# A helical minibinder on the YCII-related domain: chemistry at a greasy, acid-rimmed surface

The surface addressed here poses a mixed chemical problem. At its centre is a target helix presenting F27, a large aromatic side chain that a binder should cover with grease. Around it sit acids: E28 and E35 on the same helix, D45 on a neighbouring strand and D17 in a loop. At one edge the loop running through P18, P19 and G20 offers flat, rigid surface and exposed backbone but few side chains to grip. At the other, H34, L43 and G46 form a patch of mixed character. A good binder must bury the grease without stranding charge, and answer the acids where it can.

The target is a bacterial YCII-related domain-containing protein. Structures and outcomes alike were computed: every change in binding described below is a prediction, and none was measured.

Target sequence: MRFMIQVRATATSERGDPPGPEYAELFEQMGAFHEEMARAGVLLDGAGLRPSRDGWRQRYHADGRMERIDGPFAEAKELIAGYTLIQVRSVEEAQAWASRFPKPFVGIDCEIEVRRLYEEADFGPGGDMEIQRA

The binder is an 88-residue helical minibinder. Its helix 1 and helix 4 do most of the work. In the starting model, binder residues L15, L19, L62, T65 and I66 surrounded target F27. Binder R14 paired with target E28, and binder R64 with target D45. Binder I61 covered target H34, L43 and G46, while binder F69 and M72 reached the proline loop. Binder D59 lay close to target E35, an acid facing an acid.

Starting design: RFKSPEELRRFSRRLLRSLTARQRSILARLVRENPSYDDVQEVVNASTEGDEYGITPADKILFRTILGFFEMAGLSLEEVIELIEEVQ

Each round tested one replacement on the working design, which changed only when a replacement ranked higher.

## Round 1: T65S

T65, on helix 4 of the binder, was replaced by serine. Predicted binding was essentially unchanged, and the working design kept its threonine. T65 had rested against target F27; S65, one methyl group smaller, made only slight contact with it. That methyl probably contributed little, since several other binder side chains also covered the same ring.

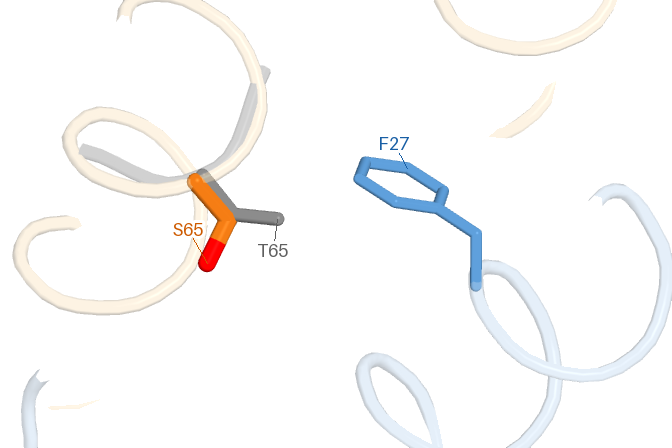
Close-up of T65S, with the old side chain in gray, the new one in orange and target residue F27 in blue. In every panel, a dashed line is a polar contact in that particular model; the text goes by what most predictions agree on, which may be fewer bonds.

## Round 2: A73Y

Near the end of helix 4, A73 was replaced by tyrosine. This ranked higher than the starting design, and Y73 was carried forward. The alanine had no lasting contact with the target. The tyrosine lay against target P18 and its side chain hydrogen-bonded to the backbone of target P19. Elsewhere, binder L19 lost its contact with target F27. The likely gain is that an aromatic ring suits a proline surface, while its hydroxyl can satisfy exposed backbone.

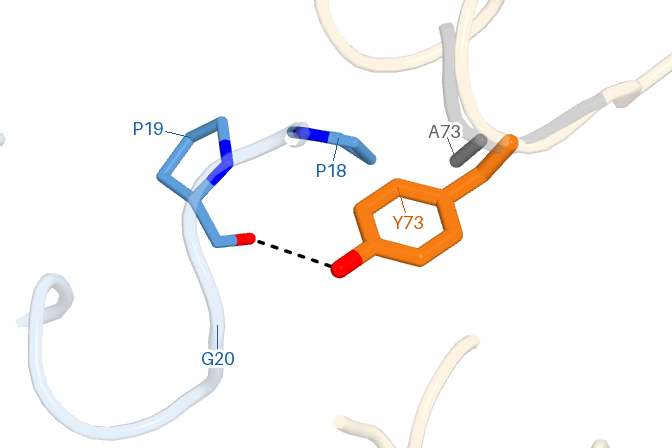
Close-up of A73Y, with target residues P18, P19 and G20.

## Round 3: G54N

G54, in the binder loop leading into helix 4, was replaced by asparagine. The result scored level with the working design, so the glycine stayed. Neither residue made a steady contact with the target. With nothing at the interface altered, a flat result is unsurprising.

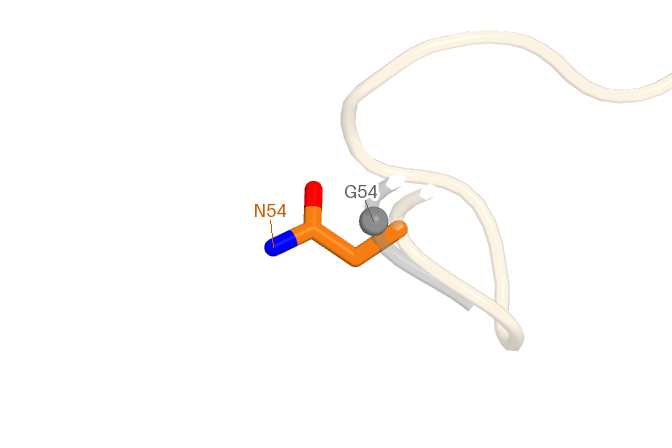
Close-up of G54N, where no target residue is close enough to be drawn.

## Round 4: S18L

S18, towards the end of helix 1, was replaced by leucine. Predicted binding neither rose nor fell appreciably, and serine was kept. S18 had only grazed target F27 and E28, whereas L18 made fuller contact with both. More contact did not bring a better ranking. One possible reason is that leucine's grease is well matched to the phenylalanine but offers nothing to the charge of the glutamate.

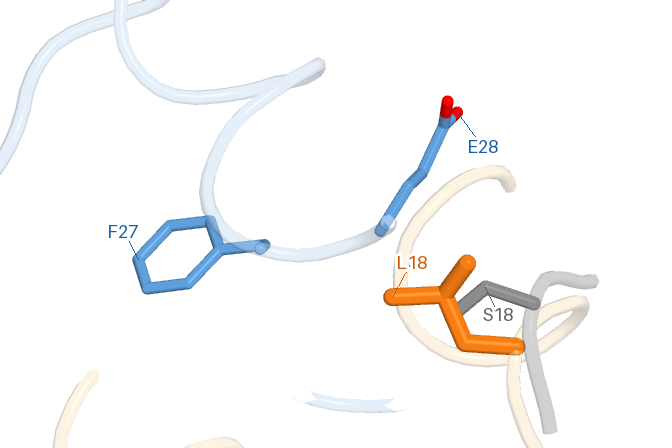
Close-up of S18L, with target residues F27 and E28.

## Round 5: R14V

R14, in the middle of helix 1, was replaced by valine. The change was predicted to weaken binding, and the arginine was retained. R14 had lain against target A24 and formed a salt bridge with target E28. V14 kept only a light touch on A24 and could not pair with the acid. Some contacts shifted in compensation: binder S18 settled against F27 and E28, and binder F11 reached G20, though binder F2 let go of G20. Loss of the opposite charge facing E28 is the simplest explanation for the drop.

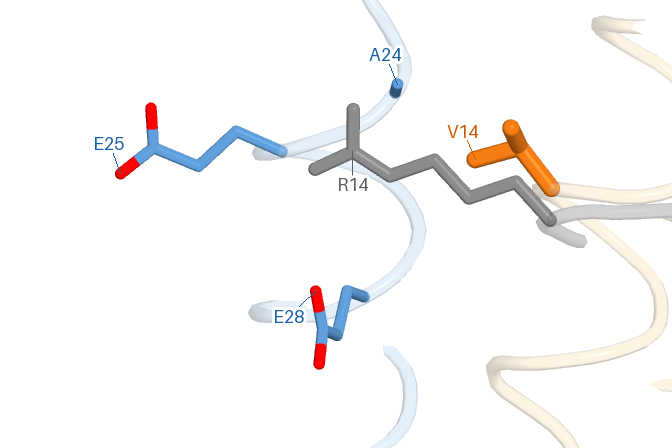
Close-up of R14V, with target residues A24, E25 and E28.

## Round 6: I61L

I61, on the face of helix 4 that meets the target's strand edge, was replaced by leucine. The modelled interface deteriorated, and isoleucine stayed in the working design. Both side chains contacted the same three target residues, H34, L43 and G46. They are also equal in size and equally greasy, differing only in where they branch. The listed contacts therefore do not explain the loss; a subtler difference in fit is possible.

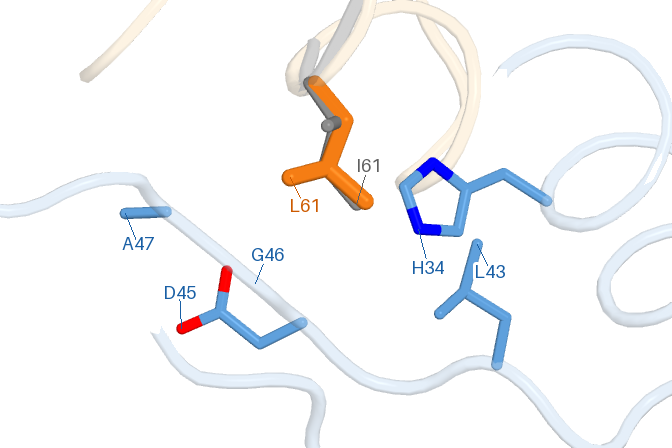
Close-up of I61L, with target residues H34, L43, D45, G46 and A47.

## Round 7: I61F

At the same position, I61 was replaced by phenylalanine. This time the ranking was about equal to that of the working design, which again kept isoleucine. F61 still covered target H34, but exchanged L43 and G46 for target M30. Around it, binder L62 gained contact with target E35 and binder A58 lost its contact with H34. The larger aromatic ring seems to have found a different set of neighbours of roughly equal worth.

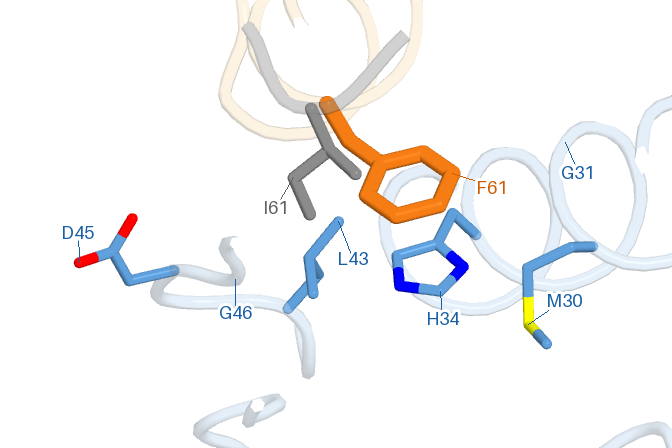
Close-up of I61F, with target residues M30, G31, H34, L43, D45 and G46.

## Round 8: R1Q

R1, at the very start of the binder, was replaced by glutamine. Predicted binding held steady, and the arginine remained. The salt bridge to target D17 seen in the starting model was no longer present in the working design, where R1 made only marginal contact with D17, G20 and P21. Q1 touched G20 and P21 just as lightly. Giving up a positive charge probably cost little because that charge was not firmly engaged.

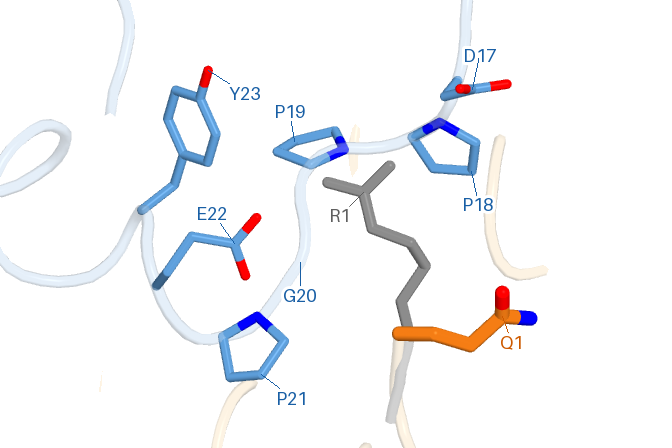
Close-up of R1Q, with target residues D17, P18, P19, G20, P21, E22 and Y23.

## Round 9: I61V

I61 was replaced once more, now by valine. The outcome was far worse than the working design, so isoleucine was kept. V61 still met target H34 and G46 but lost L43. Valine is one carbon shorter, and the lost contact fits a side chain too small to fill the space. Size cannot be the whole story at this position, however, because leucine matches isoleucine in size and also ranked lower.

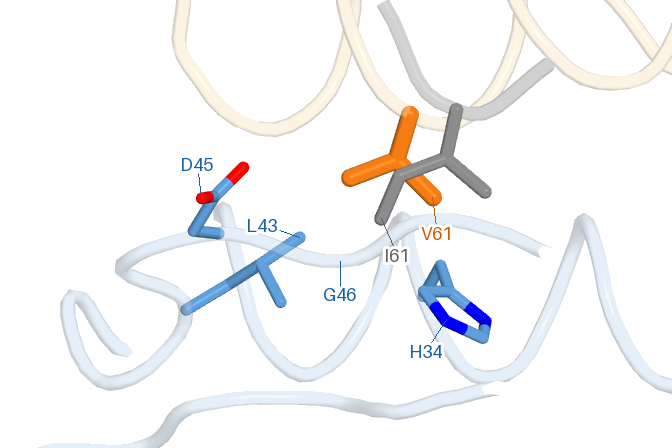
Close-up of I61V, with target residues H34, L43, D45 and G46.

## Round 10: L15M

L15, on helix 1 and facing target F27, was replaced by methionine. This scored above the working design, and M15 joined Y73 in it. Both side chains contacted F27, but with methionine in place binder L19 also regained its contact with that ring. Methionine is long, flexible and greasy, which may let it adapt better to an aromatic surface.

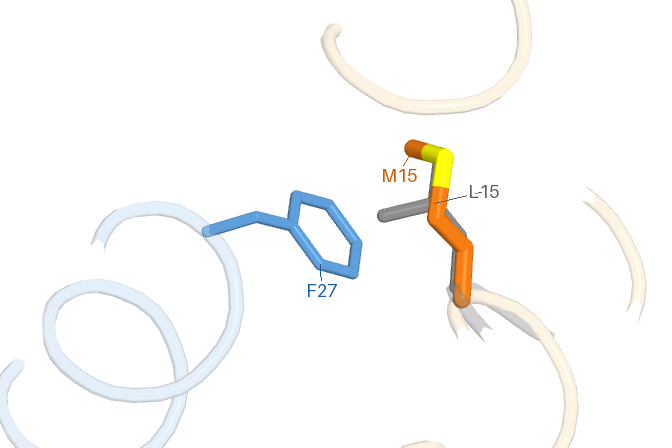
Close-up of L15M, with target residue F27.

## Round 11: A58R

A58, near the start of helix 4, was replaced by arginine. Predicted binding fell sharply, and the alanine was retained. A58 had sat against target H34. The model could not place R58 with any confidence, so its contacts cannot be read. A plausible reading is that a long, charged side chain does not fit where a small one had been, despite the acid E35 nearby.

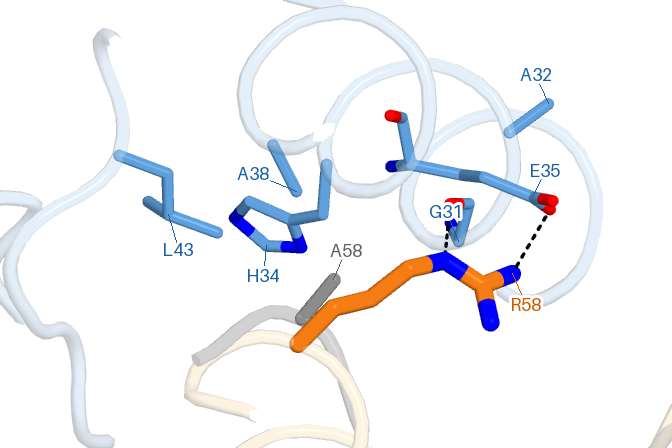
Close-up of A58R, with target residues G31, A32, H34, E35, A38 and L43.

## Round 12: S76T

S76, in the loop after helix 4, was replaced by threonine. The ranking was much the same, and serine stayed. Neither side chain had a lasting contact with the target. The replacement added one methyl group in a place where the interface did not register it.

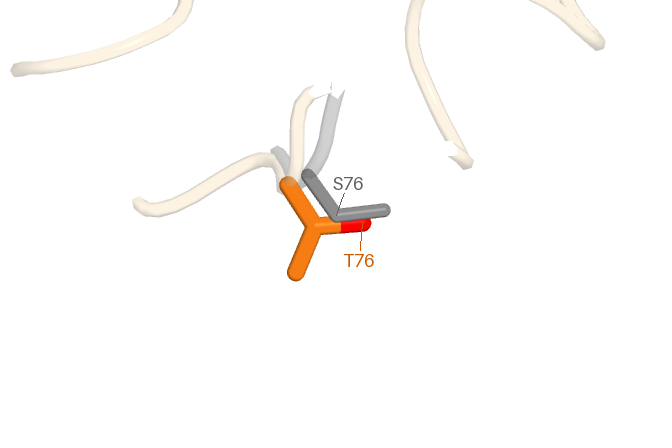
Close-up of S76T, where no target residue is close enough to be drawn.

## Round 13: I55L

I55, in the loop just before helix 4, was replaced by leucine. Predicted binding improved, and L55 was carried forward alongside Y73 and M15. Yet neither isoleucine nor leucine steadily touched the target, and binder L19 lost its contact with F27 again. The contacts give no reason for the gain. An effect within the binder itself is conceivable, but nothing here shows one.

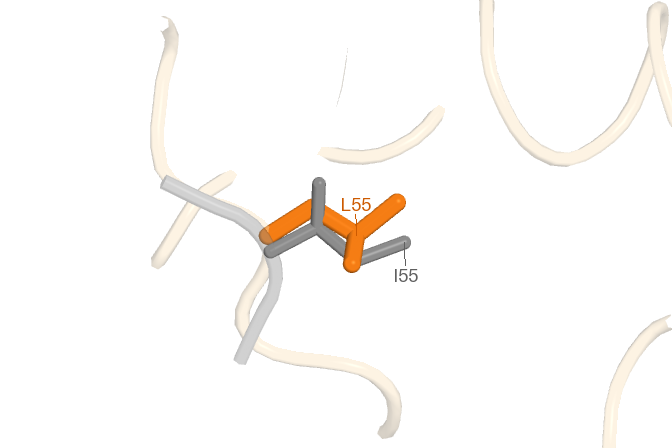
Close-up of I55L, where no target residue is close enough to be drawn.

## Round 14: Y73Q

Y73, the tyrosine introduced earlier on helix 4, was replaced by glutamine. The new version ranked lower, and tyrosine was kept. Q73 preserved the side-chain hydrogen bond to the backbone of target P19 but gave up the contact with target P18. This suggests that the hydrogen bond alone is not enough, and that the aromatic ring against the proline matters too.

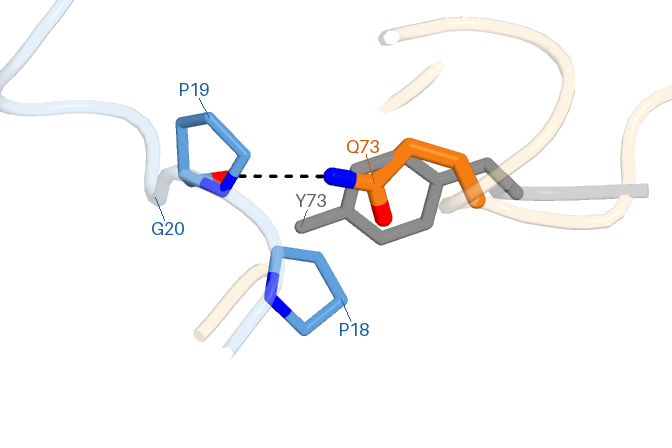
Close-up of Y73Q, with target residues P18, P19 and G20.

## Round 15: I66E

I66, on the part of helix 4 that covers target F27, was replaced by glutamate. The change was predicted to weaken binding, so isoleucine stayed. E66 had no steady contact with the target, and binder L62 also moved off F27 to touch G31. Binder F11 gained contact with F27, and binder A58 with E35, without rescuing the ranking. A negative charge is a poor substitute for grease beside an aromatic ring, which probably accounts for the loss.

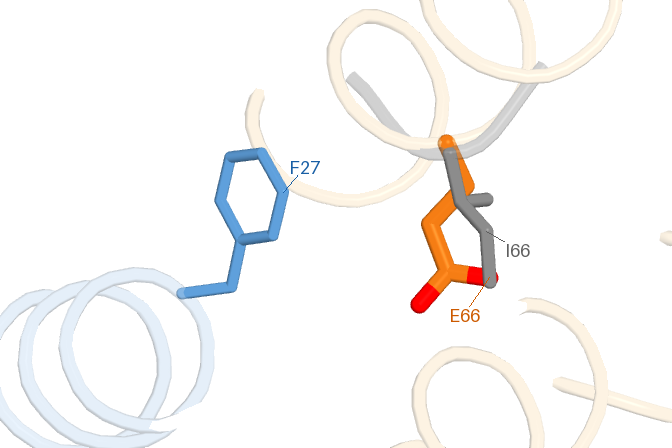
Close-up of I66E, with target residue F27.

## Round 16: S18L

The S18 replacement by leucine was tried again, now with M15 and L55 also present. It scored below the working design, which kept serine. L18 once more gained fuller contact with target F27 and E28, and binder F11 also reached F27. In exchange, binder L62 and I66 lost their contacts with F27, and the salt bridge between binder R64 and target D45 disappeared. The local gain appears to have been outweighed by losses elsewhere.

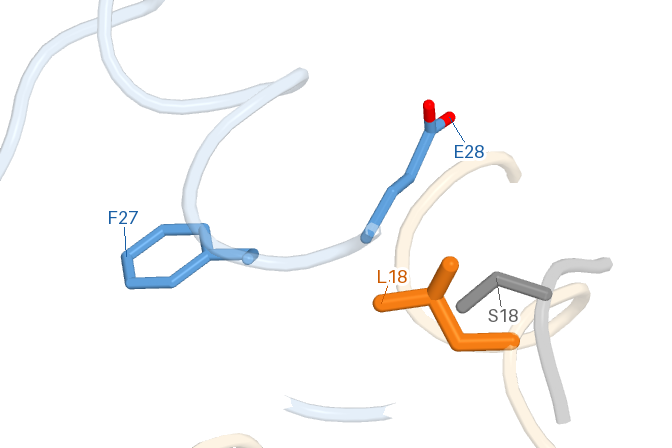
Close-up of S18L in the later working design, with target residues F27 and E28.

## The final design

The best design overall was the one reached with I55L. It carries three replacements, A73Y, L15M and I55L, and is predicted to bind far better than the starting design.

Final design: RFKSPEELRRFSRRMLRSLTARQRSILARLVRENPSYDDVQEVVNASTEGDEYGLTPADKILFRTILGFFEMYGLSLEEVIELIEEVQ

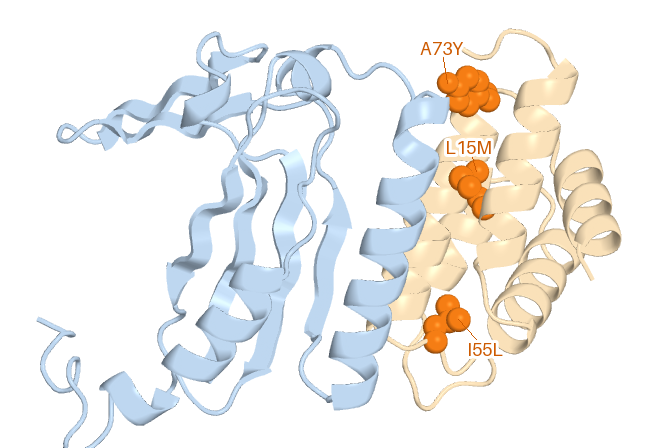
The whole final complex, with the target in pale blue, the binder in pale orange and the side chains that differ from the start as orange spheres.

## What this target wants from a binder

The predictions favor a greasy cover over target F27. At binder position 15 methionine ranked above leucine, and at 66 isoleucine ranked above glutamate; an acid there is best avoided. Position 65 looks more forgiving, since serine did as well as threonine.

Against the proline loop, position 73 favors tyrosine, which ranked above both alanine and glutamine. It combines an aromatic face for P18 with a polar group for the backbone of P19.

At position 14, arginine is favored as the partner of E28. R64 plays a similar role towards D45, but it was never varied, so its importance is only inferred.

Position 61 is the most exacting. Isoleucine was never beaten: phenylalanine matched it, leucine was worse and valine much worse, so neither size nor contacts alone predict the result. Position 58 favors small alanine over bulky, charged arginine.

Extra contact is not a goal in itself. Leucine at 18 touched more of the target, yet was neutral in one background and worse in another. Positions 1, 54 and 76 tolerated the single changes tried. Leucine at 55 helped without touching the target, a reminder that some predicted gains have no visible cause at the interface.